# Substitutions in a nanobody designed against a Burkholderiales HNH nuclease domain-containing protein

Target sequence: MERGSGWMAKRERVALRHGYRCAACDRVLMPGAWECDHIVPREQGGSNAESNLQPLCKDPCHREKSAREAHQRAKG

Starting nanobody (the binder): QVQLVESGGGLVQAGGSLRLSCAASGFTFSTKSMYWYRQAPGKEREWVAAIYRVDDSTEYADSVKGRFTISRDNAKNTVYLQMNSLKPEDTAVYYCYVMNFRSYWGQGTQVTVSA

This is the structural model for those sequences.
Amino acid sequence: MERGSGWMAKRERVALRHGYRCAACDRVLMPGAWECDHIVPREQGGSNAESNLQPLCKDPCHREKSAREAHQRAKG
Amino acid sequence: QVQLVESGGGLVQAGGSLRLSCAASGFTFSTKSMYWYRQAPGKEREWVAAIYRVDDSTEYADSVKGRFTISRDNAKNTVYLQMNSLKPEDTAVYYCYVMNFRSYWGQGTQVTVSA
């Protein structure tokens, strides 16, 4: 996962192109309460490019996607 | 139930064109960003194009800029990918993607570009 000031700027650009709303549930992105989500997960070769990122609220949307991806890996 | 059904793939000679369609249902189409990805044999799935919910702005992978155009028709709940000047390296299964509470991928449509 990319970190630091470059990540913060990328994170804000991603939120902006999505109207500062969660891509999953459409709620407004609240400070400290959302994540940049990899559409194709890093473990499946997904890039850190903004085009592969979307904003998700931490709970429940990002948590549920992460759990589903972890479940898929365990099955196969 | 969210469904994404891609169509329009096929075999085409290099330099040719194809138009892919992704028919969507089961969600409020006009409020969602929509994406095209592709996956060539033995390679990772890679992003191709996006049309974003804000202003229907578009973005393209460097490898397809100037050749591919993403668009949408909200009345038909359909996203398109117009692919011009096709090259053998564009050969892949093309998938559309949407996030609606969870990730949804279509079944994919095969595009094969012969030399």

The site on the target comprised helical residues Arg17, His18, Lys65 and Arg68, strand residues Leu53, Gln54 and Leu56, and loops bearing Ala23 to Cys25, Ile39, Val40, Ser51 and Asn52. Residues were numbered sequentially along each chain, without an antibody numbering scheme. All structures and binding outcomes were computed predictions, and none was measured experimentally. Each trial modified the best design so far, termed the baseline, and was compared with it.

## CDR1 and CDR2 around target Arg17 and His18

In trial 1, the binder with Tyr35Thr in CDR1 was predicted to bind far less avidly than the baseline. Tyr35 had hydrogen-bonded to target His18 and rested against Ile39, whereas the variant could not be placed reliably. Threonine was probably too short to fill the ring's space.

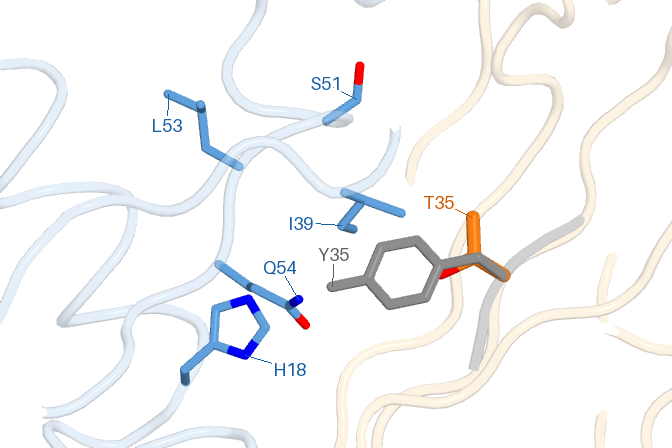
Tyr35Thr overlaid on the baseline pose near target His18 and Ile39, with the old side chain gray, the new one orange and target residues blue. Throughout, dashed lines are the polar contacts of just the one model drawn; the text counts only contacts that most of the models share.

In trial 2, the predicted affinity of the CDR2 variant Glu59Asp came out about even with the baseline. Both acids formed a salt bridge with target Arg17, whose long, flexible side chain could apparently accommodate a shorter partner. Glu59 was retained.

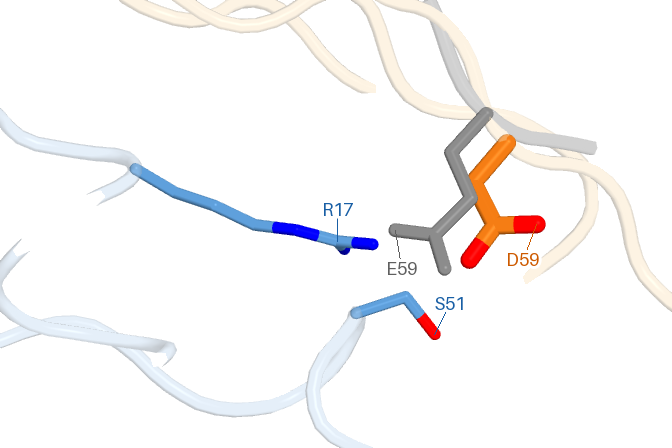
Glu59Asp with target Arg17 and Ser51.

Trial 3 combined Lys32Phe and Ser33Arg in CDR1, Arg53Tyr in CDR2 and Asn100Leu in CDR3, which made modelled binding much weaker. No dependable pose emerged. Lys32 had hydrogen-bonded to the backbone of target Ala23, and Arg53 had contacted His18 and paired with Asp26, while Ser33 and Asn100 had only grazed His18 and Ala24, respectively. Lost polar contacts or added bulk could have been responsible, but no substitution could be singled out.

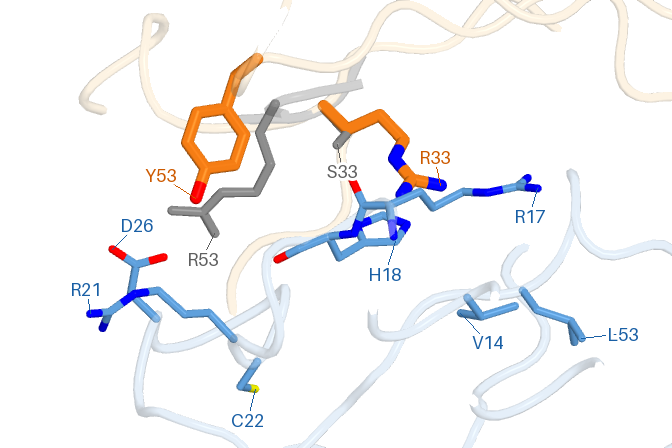
Arg53Tyr and Ser33Arg overlaid on the baseline pose near target Arg17, His18, Arg21 and Asp26.

In trial 4, the binder carrying Tyr35Gly was expected to bind far less avidly than the baseline. Its position on the target was uncertain. Glycine left no side chain to meet target His18 or Ile39, and may also have loosened the binder's local structure.

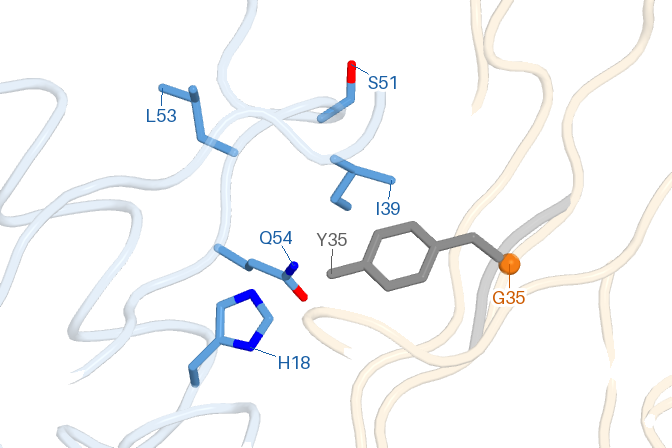
Tyr35Gly overlaid on the baseline pose near target His18 and Ile39.

In trial 5, the computed affinity of the Tyr35Gln variant fell far behind the baseline. Again, no reliable complex was obtained. Glutamine offered more reach than threonine and could form hydrogen bonds, so the three results together suggested a need for tyrosine's broad ring against target Ile39.

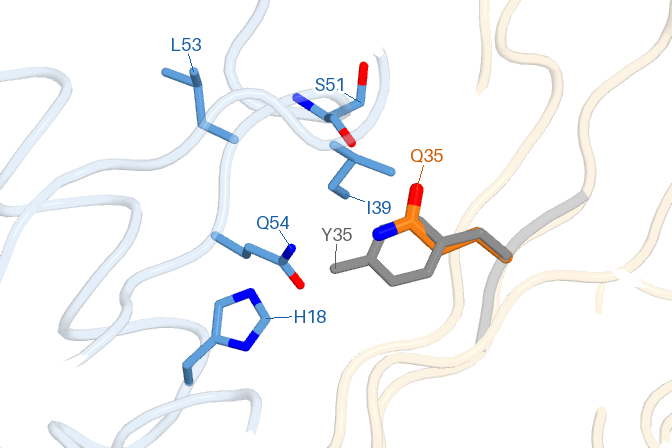
Tyr35Gln with target His18, Ile39 and Gln54.

In trial 6, Ser33Thr in CDR1 tightened predicted binding. Serine had scarcely reached target His18, whereas threonine sat against it. The added methyl group plausibly filled a small gap while preserving the hydroxyl. This variant became the baseline.

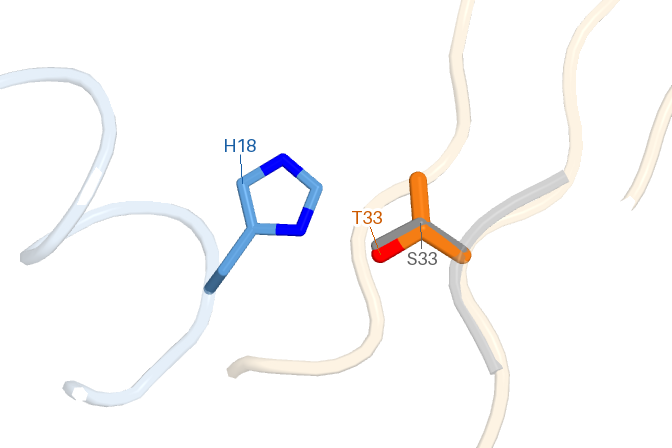
Ser33Thr beside target His18.

In trial 7, the binder with Ser57Asp in CDR2 was predicted to bind less avidly than the baseline. Like serine, the aspartate only brushed target Arg17 and formed no salt bridge. Binder Tyr52 also lost the contact it made with His18 in the baseline. The new charge may have disturbed the loop without gaining a partner.

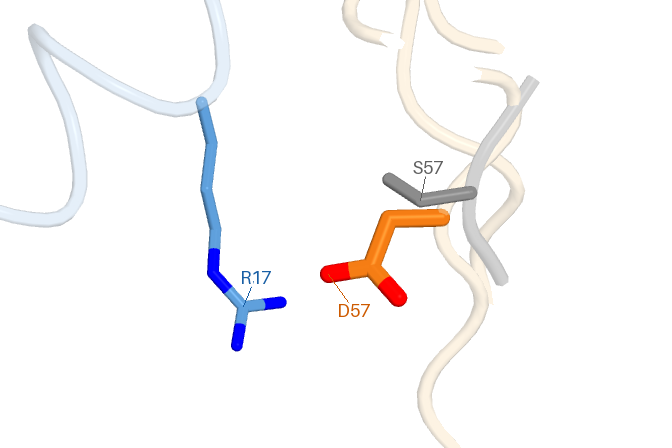
Ser57Asp near target Arg17.

## The Ile39 surface and the flanking loops

In trial 8, the modelled affinity of the CDR3 variant Tyr97Asp came out far below the baseline. Tyr97 had lain against target Ile39 and hydrogen-bonded to Gln54, and without it no convincing pose was found. A short, charged side chain was presumably a poor match for the nonpolar isoleucine.

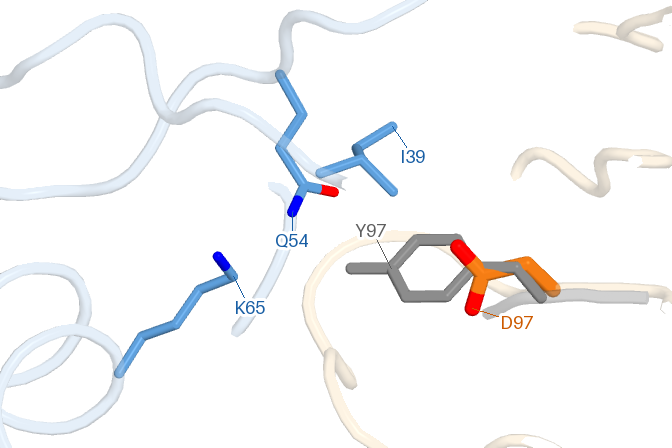
Tyr97Asp overlaid on the baseline pose near target Ile39, Gln54 and Lys65.

In trial 9, Thr33Val in CDR1 greatly weakened predicted binding. Threonine had contacted target His18, but the variant could not be positioned with confidence despite valine's similar shape. Since both serine and threonine supported a complex, the hydroxyl appeared to matter, although the contacts did not reveal why.

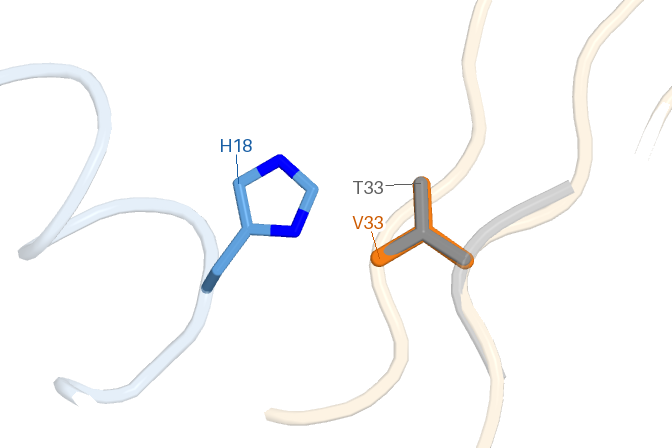
Thr33Val overlaid on the baseline pose beside target His18.

In trial 10, the binder bearing Lys32Asn in CDR1 was expected to bind much less avidly than the baseline. The hydrogen bond to the backbone of target Ala23 gave way to a marginal contact, probably because asparagine lacked lysine's reach. Binder Tyr52 gained a hydrogen bond to Arg17 but lost contact with His18.

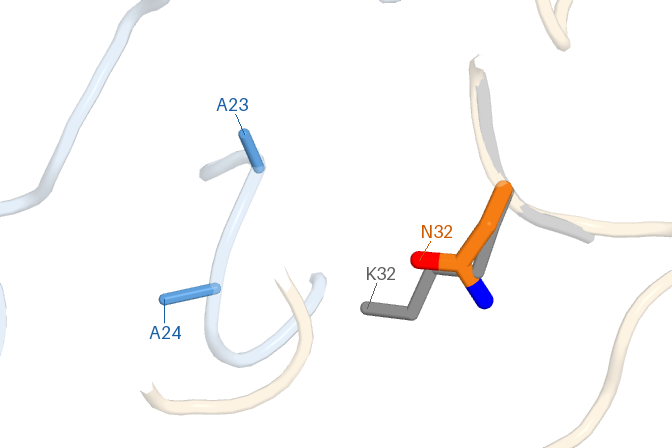
Lys32Asn with target Ala23 and Ala24.

In trial 11, the predicted affinity of the Tyr97His variant came out behind the baseline. Histidine preserved the contact with target Ile39 but not the hydrogen bond to Gln54, and a new salt bridge between binder Lys32 and target Asp26 did not compensate. The loss was milder than with aspartate, suggesting that a smaller ring could do part of tyrosine's work.

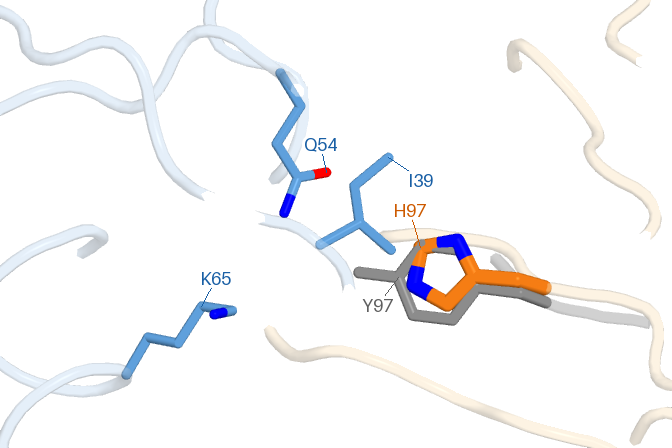
Tyr97His with target Ile39, Gln54 and Lys65.

## CDR2 and CDR3 at the target's helices

Trial 12 combined Tyr52Phe in CDR2 with Tyr97Leu, Arg102Pro and Ser103Asp in CDR3, which made computed binding far weaker. The complex was not reliably modelled. Tyr52 had leaned on target Arg17 and His18, Arg102 had lain against Arg68 despite their shared charge, and Ser103 had skimmed Lys65. Removing Tyr97 from Ile39 and Gln54 was a plausible contributor, given the earlier trials, but the effects could not be separated.

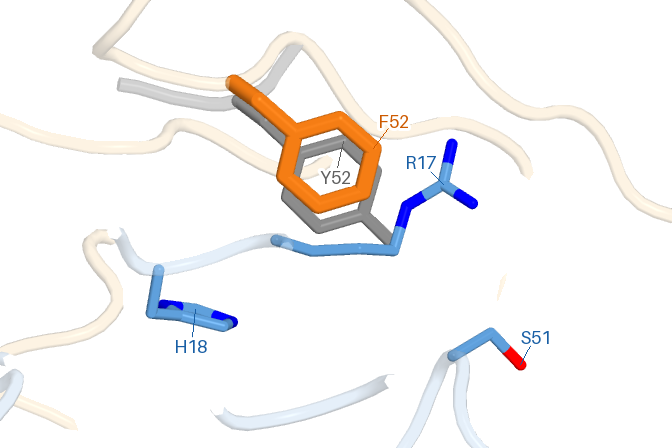
Tyr52Phe overlaid on the baseline pose near target Arg17, His18 and Ser51.

In trial 13, the binder with Arg53Val in CDR2 was predicted to bind far less avidly than the baseline. Valine still touched target His18 but could not maintain the salt bridge to Asp26, which paired with binder Lys32 instead. Binder Tyr52 also lost contact with His18. The small, branched, nonpolar residue may have unsettled the loop's fit, beyond removing a charge.

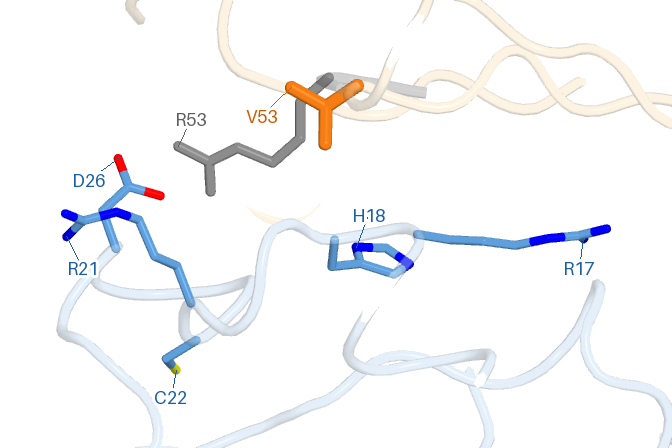
Arg53Val with target His18, Arg21 and Asp26.

In trial 14, the modelled affinity of the CDR3 variant Ser103Glu came out ahead of the baseline. Where serine had made only a glancing contact with target Lys65, glutamate lay against that residue and formed a salt bridge with Arg68. Its length and negative charge appeared to suit this basic patch, and may have offset repulsion between binder Arg102 and target Arg68. This variant became the baseline.

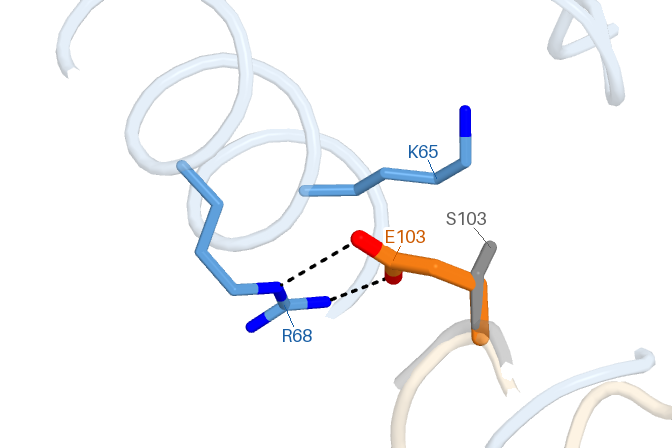
Ser103Glu with target Lys65 and Arg68.

Trial 15 combined Arg53His, Val54Pro and Glu59Asp in CDR2 with Asn100Ser in CDR3, which tightened predicted binding. Arg53 had contacted target His18 and paired with Asp26, but had also pressed against the positively charged Arg21. Histidine gave up both the attraction and the repulsion, only lightly touching Arg17 and His18. Val54 had contacted target Arg17 and His18, whereas proline met His18 and Gly19 and may have stiffened the loop.

Binder Asp59 kept the salt bridge to target Arg17, and Ser100, like asparagine, hardly contacted Ala24. Binder Tyr35 lost its hydrogen bond to His18. Neither that bond nor the pairing of position 53 with Asp26 was therefore indispensable in this setting. No single substitution could be credited, and Glu59Asp alone had earlier been about neutral. All four were carried into the baseline.

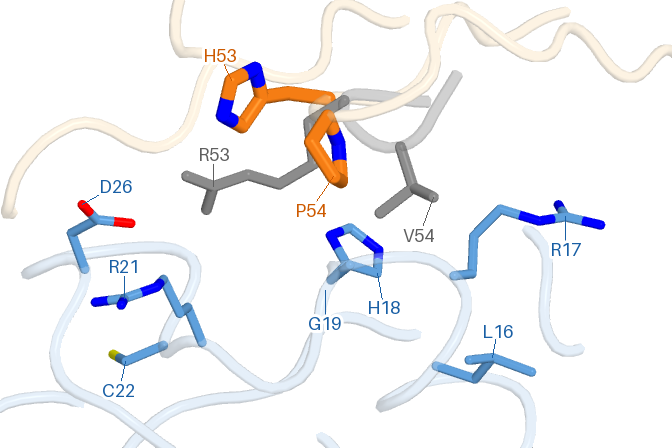
Val54Pro and Arg53His with target Arg17, His18, Gly19, Arg21 and Asp26.

In trial 16, the binder with Pro54Glu was expected to bind less avidly than the baseline. Glutamate retained contact with target Gly19 but lost His18 and formed no salt bridge. A hydrogen bond from binder Tyr52 to target Arg17 was lost, while one from Ser57 appeared. A compact, nonpolar residue such as proline or valine seemed better suited to the His18 surface.

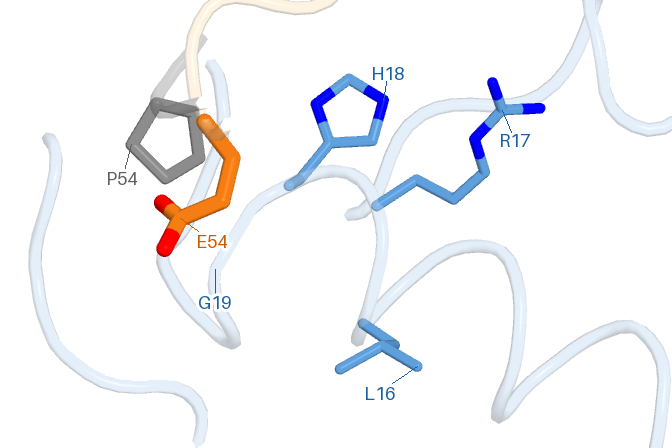
Pro54Glu with target Arg17, His18 and Gly19.

## The resulting interface

The best design was that of trial 15, carrying Ser33Thr, Arg53His, Val54Pro, Glu59Asp, Asn100Ser and Ser103Glu. It was predicted to bind far more tightly than the starting nanobody, with a confidently modelled interface.

Final nanobody: QVQLVESGGGLVQAGGSLRLSCAASGFTFSTKTMYWYRQAPGKEREWVAAIYHPDDSTDYADSVKGRFTISRDNAKNTVYLQMNSLKPEDTAVYYCYVMSFREYWGQGTQVTVSA

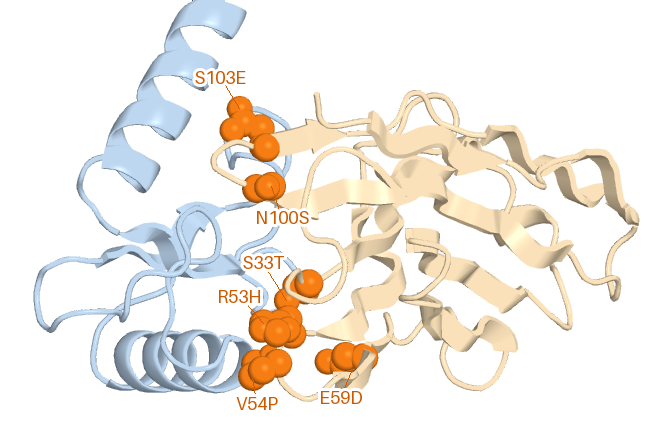
The whole final complex, with the target pale blue, the binder pale orange and side chains that differ from the start shown as orange spheres.

The predictions favored aromatic cover for target Ile39 from binder Tyr35 and Tyr97, the latter also hydrogen-bonding to Gln54. Framework Tyr37 and Trp105 covered Ile39 and Val40, while binder Met99 and Phe101 engaged the Ala24 loop, although these four were never varied. Around target His18, the predictions favored a small hydroxyl-bearing residue at binder position 33, preferably threonine, and proline over glutamate at 54, with Tyr52 alongside. They also favored the long Lys32 for reaching the target's Ala23 backbone, and acids placed to form salt bridges: aspartate or glutamate at 59 for target Arg17, and glutamate at 103 for Arg68.

The predictions disfavored smaller replacements for Tyr35 or Tyr97, asparagine at 32, valine at 33 or 53, and acids at 54 or 57, where they lay near target Arg17 without pairing with it.